The target was arsenate reductase from a Flavobacteriales bacterium.

Target sequence: MHYEKSELTIIYNSKKSIDKKTLAIAQAISSNINRQDINEVRLSNTLFRLAVGKLNLKAKDIMDKSNPYYQENIKGRDPDIDSAYYMIMNNPALLKNPIALYKGKVVFCSTPSDVLKIC

Starting nanobody, numbered sequentially along the chain: QVQLVESGGGLVQPGGSLRLSCAASGFTGRILLMAWFRQAPGKEREGVSWLLTDDSYTTYVDSVKDRFTISRHNANNTVYLQMNMLKPEDTAIYYCAALPDDDDDDDDDYEDYWGQGTQVTVSS

Predicted complex (target, then binder):
Amino acid sequence: MHYEKSELTIIYNSKKSIDKKTLAIAQAISSNINRQDINEVRLSNTLFRLAVGKLNLKAKDIMDKSNPYYQENIKGRDPDIDSAYYMIMNNPALLKNPIALYKGKVVFCSTPSDVLKIC
Amino acid sequence: QVQLVESGGGLVQPGGSLRLSCAASGFTGRILLMAWFRQAPGKEREGVSWLLTDDSYTTYVDSVKDRFTISRHNANNTVYLQMNMLKPEDTAIYYCAALPDDDDDDDDDYEDYWGQGTQVTVSS
Repeated sequence: MHYEKSELTIIYNSKKSIDKKTLAIAQAISSNINRQDINEVRLSNTLFRLAVGKLNLKAKDIMDKSNPYYQENIKGRDPDIDSAYYMIMNNPALLKNPIALYKGKVVFCSTPSDVLKIC
Repeated sequence: QVQLVESGGGLVQPGGSLRLSCAASGFTGRILLMAWFRQAPGKEREGVSWLLTDDSYTTYVDSVKDRFTISRHNANNTVYLQMNMLKPEDTAIYYCAALPDDDDDDDDDYEDYWGQGTQVTVSS
């Protein structure tokens, strides 16, 4: 038995319990989850640009400020979107996750419940 | 053991109101999320409204915003769906669902629980 089939994409880290909790809540929104586990898949440039654009962010604001690479190489600078994408591709943990995309909306999930803001 | 029981469905004229109830019992820990879903004949089940229990954040599918209100009564783990200005397209079986909070025992599989449903029919 299926409920809502519109695709919800969630970019998350399967090694973090808080990200797995966010995924569990996302499954209450849609039966069609596109799981983008940063440990298993490469983030597409199209998806990255969509997220940055919809969130109306500077490229560095999609990055995890607690990551040592951010502190050493990015803090106080303003990399362009192409540079940011390649930095994240070389260090996926640099991406600030989870990020949810659903029906043209994009949400940072600072807490697991934030994914419900995408409704 | 775990049980969700919906009630309050029935037949109502367009423009009318109904209040659905969902009584949750048998949970050993706290419930993180309670939600209402509906399934109309020949259609897929769709989410209607969601309530987070710890901060009372609520949200709704666009088609019911400003007409439906989800709320809860903490004393008996009951969630409600107040449905106003009902339309024929709201005709469906309405299901309650609950997601337990499982922070400390993540087995990679999340478990949700569903009630049996209550019929709402909006017809002249």

All structures and effects on binding were computed, not measured.

## Mutant 1: L52W, Y110V

Binder L52, in CDR2, lay against target S113 and L116, and Y110, in CDR3, against target A24. The pair was predicted to weaken binding greatly, and no reliable pose emerged. Tryptophan may have been too bulky, or valine too short to replace a ring.

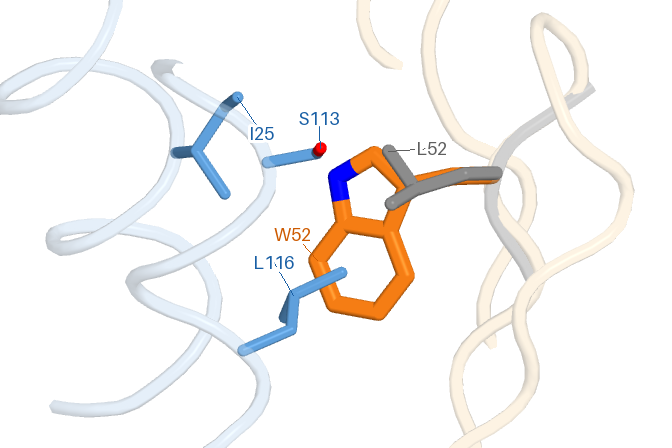
L52W laid onto the earlier pose near target I25, S113 and L116, with the old side chain gray, the new one orange and target residues blue. Only one of the repeated predictions is pictured each time, with dashes for its possible hydrogen bonds; the description keeps to bonds found in a majority of the models.

## Mutant 2: T59Y, D106Q

T59 in CDR2 contacted target L116 and C119, while D106 in CDR3 grazed target K20. This mutant ranked far below the start and had no dependable pose. A tyrosine ring may not have fitted the space threonine occupied, though D106Q could also have contributed.

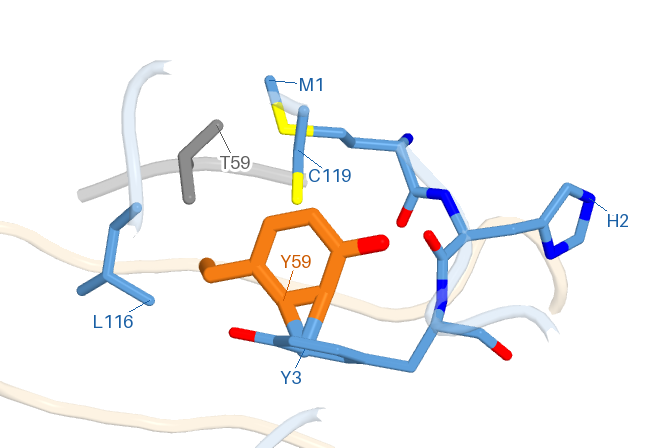
T59Y with target Y3, L116 and C119.

## Mutant 3: Y57E, D101I

Y57 in CDR2 covered target L116, and D101 in CDR3 formed a salt bridge with target K21. Replacing both was expected to hurt badly. The binder could not be placed with confidence, perhaps because a charged glutamate made a poor partner for the target's leucine.

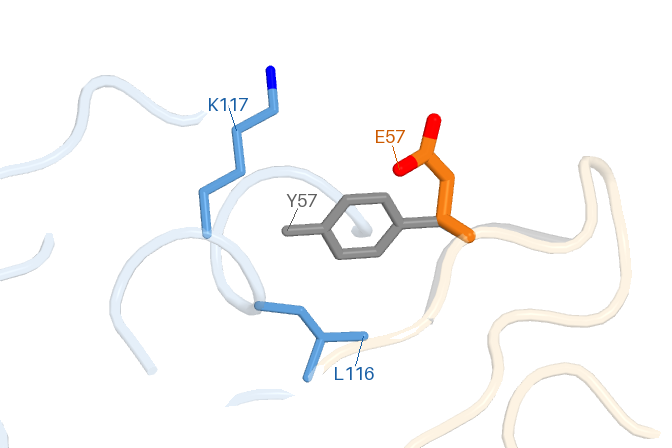
Y57E laid onto the earlier pose beside target L116 and K117.

## Mutant 4: R30D, W50Y, L99W, D106Q

R30 in CDR1 sat near the like-charged target K21. W50 in CDR2 hydrogen-bonded to the target's A28 backbone and touched A28, I29, L116 and C119. L99 in CDR3 met target A24 and I25, and D106 brushed target K20. The mutant ranked much lower, without a trustworthy pose. Resizing two hydrophobic contact residues was a plausible cause, but the four changes could not be separated.

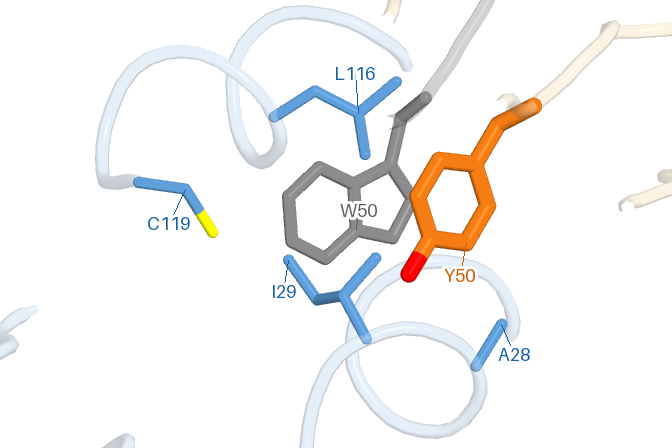
W50Y among target A28, I29, L116 and C119.

## Mutant 5: D102L, Y110F

D102 in CDR3 had no stable contact, and Y110 rested on target A24. These changes were predicted to strengthen binding and were carried forward. L102 reached target K20 and A24, F110 settled on target Q27, and binder R30 no longer sat close to target K21. A less polar CDR3 probably suited this helix, where alanine and the carbon portions of longer side chains offered nonpolar surface.

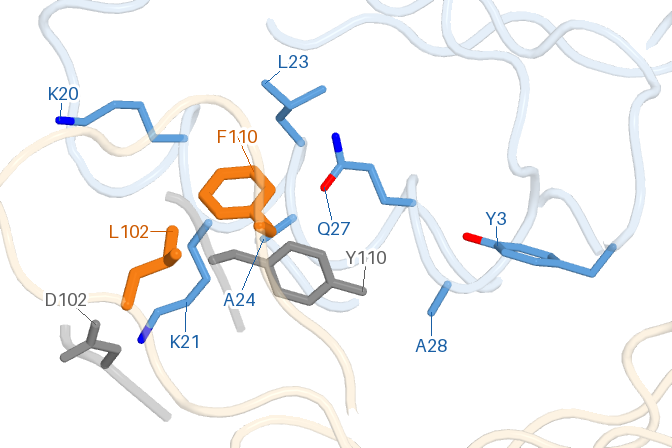
Y110F and D102L near target K20, A24 and Q27.

## Mutant 6: L32I, W50V

L32 in CDR1 touched target K21 and I25. W50 still held its hydrogen bond to the target's A28 backbone and lay against L116 and C119. The mutant ranked far below the best design so far and lacked a reliable pose. Valine could supply neither tryptophan's broad surface nor its ring NH, making W50V the likelier cause.

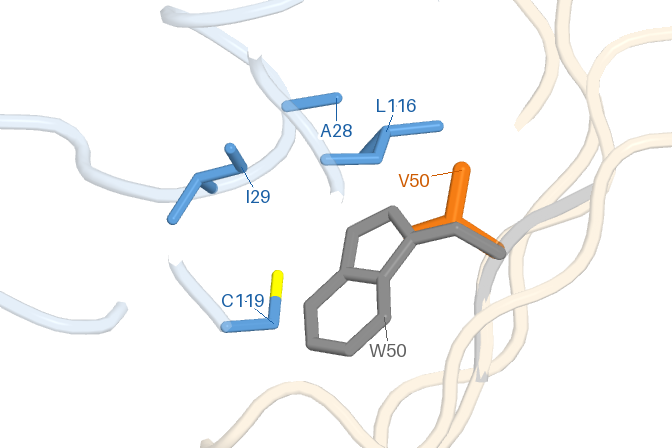
W50V laid onto the earlier pose among target A28, I29, L116 and C119.

## Mutant 7: L52A, D108Y

L52 contacted target I25, S113 and L116, while D108 in CDR3 had a backbone hydrogen bond with target R35. Together the changes were expected to help, and this became the best design so far. A52 only skimmed target S113 and L116, and Y108 leaned on target K20. Binder D55 gained a hydrogen bond to target S113 and Y57 reached target K117, although framework R45 lost its contacts. Alanine may have let CDR2 settle closer, while tyrosine offered a flat face to the lysine's carbon chain.

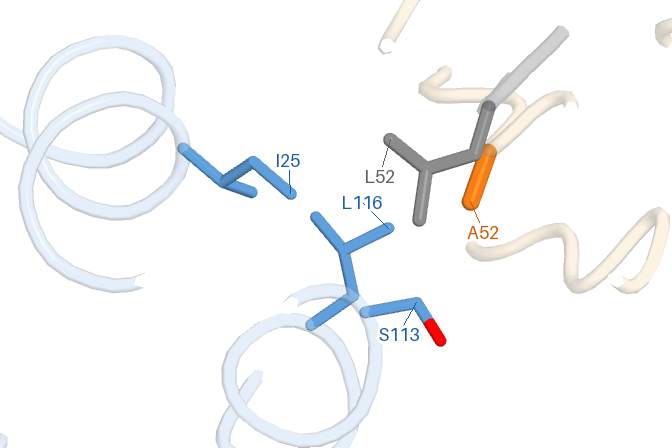
L52A beside target I25, S113 and L116.

## Mutant 8: Y108P, F110Y

Y108 lay on target K20, and F110 on target Q27 and A28. Predicted binding weakened sharply. In a shifted pose, P108 touched target K20 and L23, and Y110 kept the old contacts while adding a hydrogen bond to the target's M1 backbone. Binder W50, however, lost its bond to target A28 and its contact with L116. Proline's rigidity or the restored hydroxyl may have pulled the binder out of position.

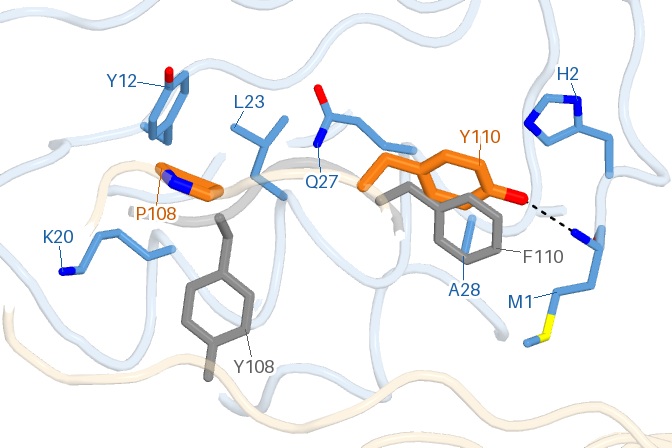
F110Y and Y108P near target M1, K20, L23, Q27 and A28.

## Mutant 9: D101N, F110S

D101 paired with target K21, and F110 covered target Q27 and A28. This combination was expected to hurt considerably. The pose moved, N101 scarcely reached K21, and S110 had no lasting contact. Framework F37 also lost target Y3. Removing the ring at 110 probably left a gap that serine could not fill.

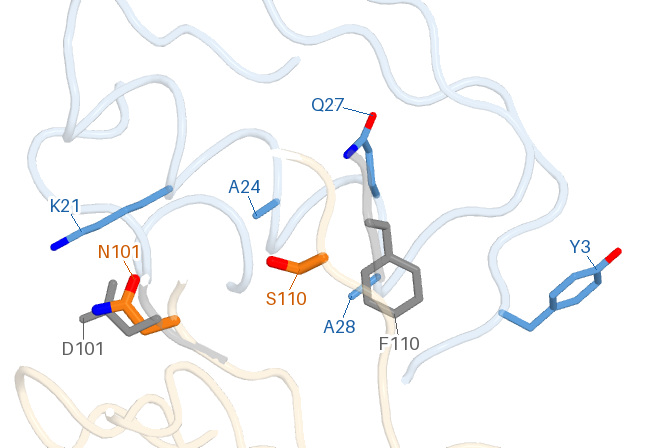
F110S and D101N near target K21, Q27 and A28.

## Mutant 10: D109G, F110R

D109 in CDR3 made no consistent contact, unlike F110 on target Q27 and A28. The mutant ranked much lower. G109 grazed Q27, R110 lay on target A24, and binder L33 and W50 both lost target L116. A flexible, charged side chain seemed a poor substitute for the ring, and glycine may have loosened the loop.

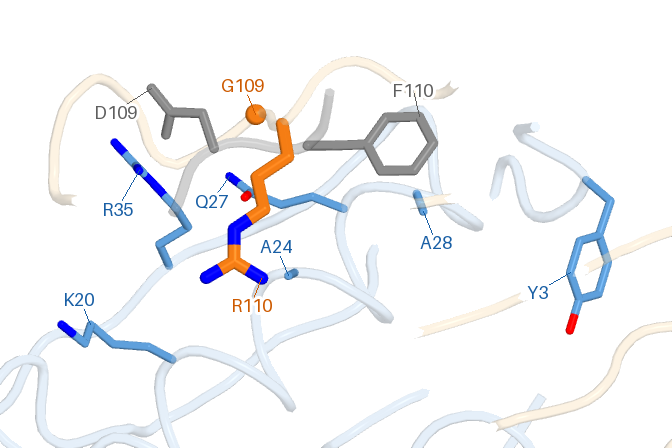
F110R and D109G near target A24, Q27 and A28.

## Mutant 11: L102G, D106G, D107F, Y108R

Within CDR3, L102 and D107 had no stable contact at this stage, D106 brushed target K20, and Y108 rested on it. The set was predicted to weaken binding. The pose shifted, with F107 meeting target L23 and R35, G102 remaining free, and G106 and R108 making only glancing contacts. Framework E44 lost its salt bridge to target K5. Added loop flexibility and the missing tyrosine may have outweighed the new packing.

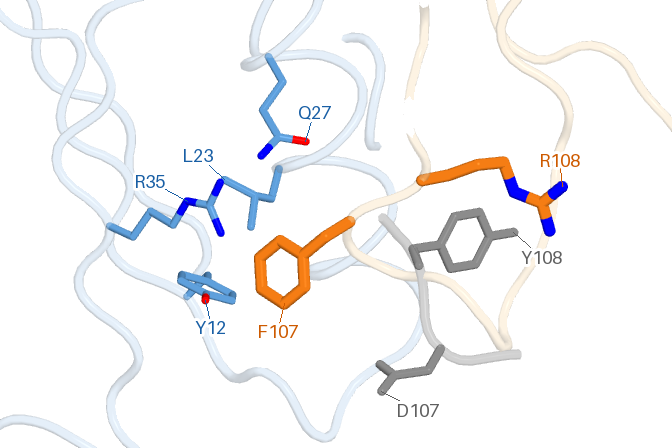
D107F and Y108R near target L23, Q27 and R35, with the old binder laid onto the new pose.

## Mutant 12: D54Q, D101S

D54 in CDR2 had no regular partner, and D101 held the salt bridge to target K21. The ranking was essentially unchanged, and the changes were not kept. Q54 found no partner either, and S101 hardly touched K21. The salt bridge therefore appeared dispensable, which pointed to Y57E and F110S as the likelier problems in mutants 3 and 9.

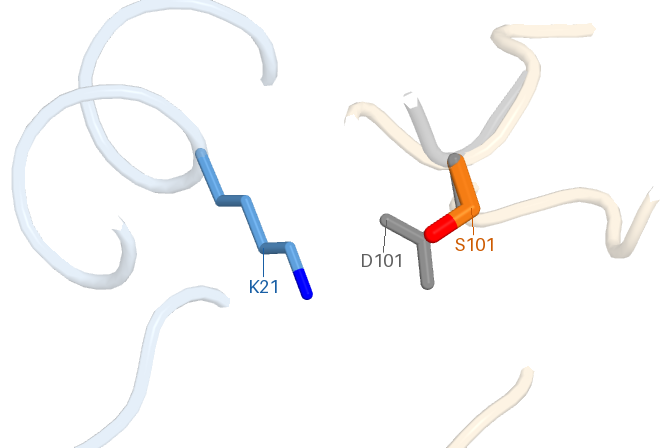
D101S beside target K21.

## Mutant 13: L32I, T53I, D101Q, D107S

L32 touched target K21 and I25, and D101 paired with K21. Neither T53 in CDR2 nor D107 had a lasting contact. The mutant ranked higher and became the best design so far. I32 retained only K21, and the other three new residues made no stable contacts. In the framework, R45 and W114 engaged target Y3 and R45 formed a backbone hydrogen bond with target E4, while E44 lost its salt bridge to target K5. The changed residues' own contacts did not explain the gain, which may have come from better seating against the target's N-terminus.

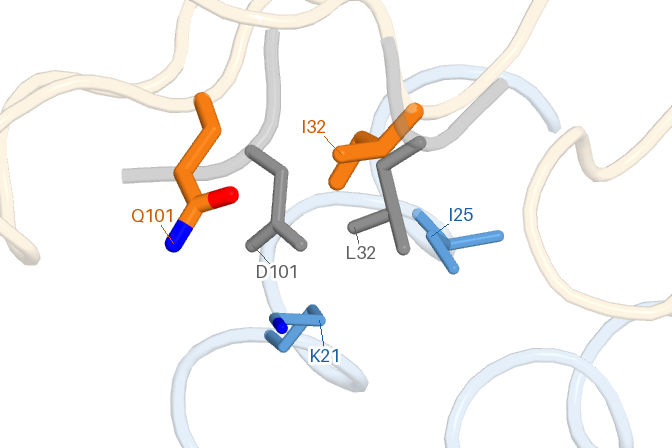
L32I and D101Q near target K21 and I25.

## Mutant 14: Y57I, F110Q

Y57 spanned target L116 and K117, and F110 contacted target Y3, Q27 and A28. Exchanging both rings was predicted to weaken binding substantially. In the altered pose, I57 touched target S113 and L116, Q110 had no steady partner, and binder F37 lost target Y3. Neither replacement seemed able to provide the same broad packing surface.

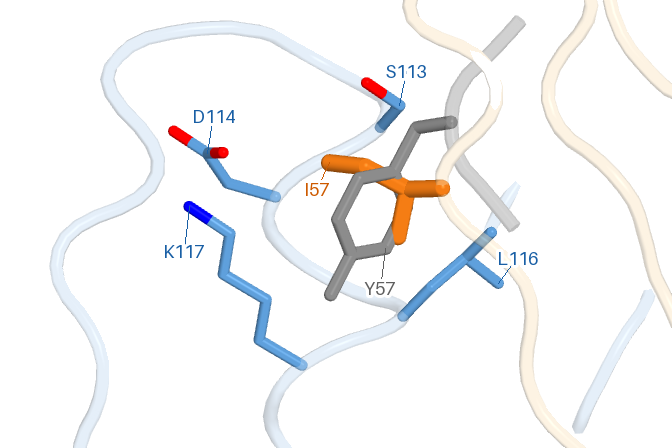
Y57I near target S113, L116 and K117.

## Mutant 15: Y57A, Y108L

Y57 lay across target L116 and K117, while Y108 rested on target A24 and had a backbone hydrogen bond with target Q27. The mutant ranked far lower. A57 barely reached target S113 and L116, L108 met target K20, and binder F110 lost Q27. Smaller side chains probably left both CDR2 and CDR3 less well supported.

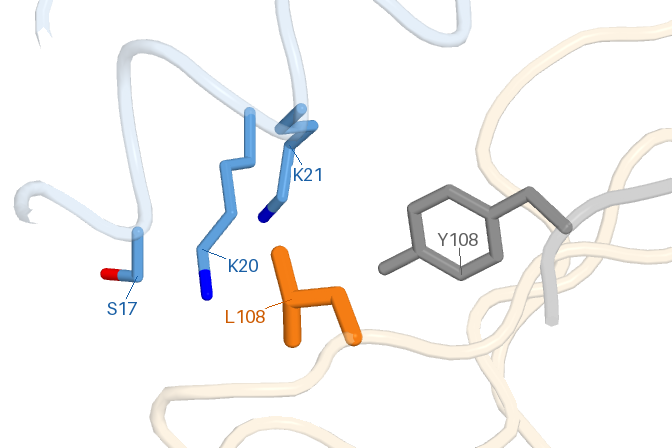
Y108L near target S17, K20 and K21, with the old binder laid onto the new pose.

## Final design

Mutant 13 was the best overall, ranking far above the start with a confidently predicted interface. It carried L32I, L52A, T53I, D101Q, D102L, D107S, D108Y and Y110F.

Final sequence: QVQLVESGGGLVQPGGSLRLSCAASGFTGRIILMAWFRQAPGKEREGVSWLAIDDSYTTYVDSVKDRFTISRHNANNTVYLQMNMLKPEDTAIYYCAALPQLDDDDSYDFEDYWGQGTQVTVSS

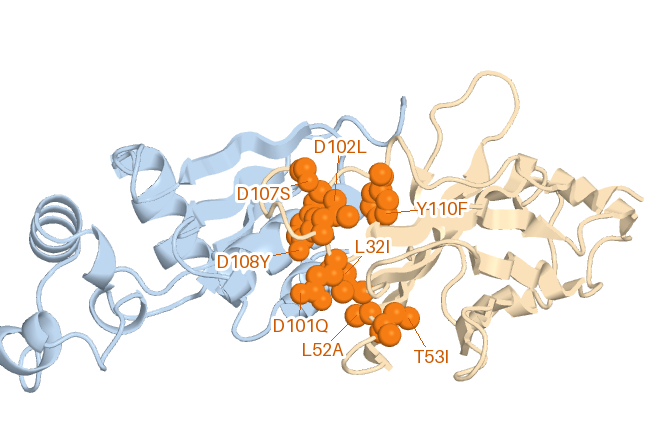
The final complex, with the target pale blue, the binder pale orange and side chains differing from the start as orange spheres.

## What the predictions favored

The predictions favored hydrophobic and aromatic cover of two target helices. Binder W50 bridged them, hydrogen-bonding to the target's A28 backbone and touching L116 and C119. Around target L116, the preferred arrangement was tyrosine at binder 57, a compact threonine at 59 and alanine at 52, with D55 bonding to target S113. Target A24 to A28 suited binder L99, Y108 and F110, while framework F37, E44, R45 and W114 met the target's N-terminus.

Less acidic CDR3 loops were tolerated or preferred, and binder position 101 did not need its salt bridge. The changes to avoid were replacing W50, Y57, Y108 or F110, and adding bulk at binder 52 or 59. Since every mutant combined changes, these preferences were inferred from patterns and not from isolated substitutions.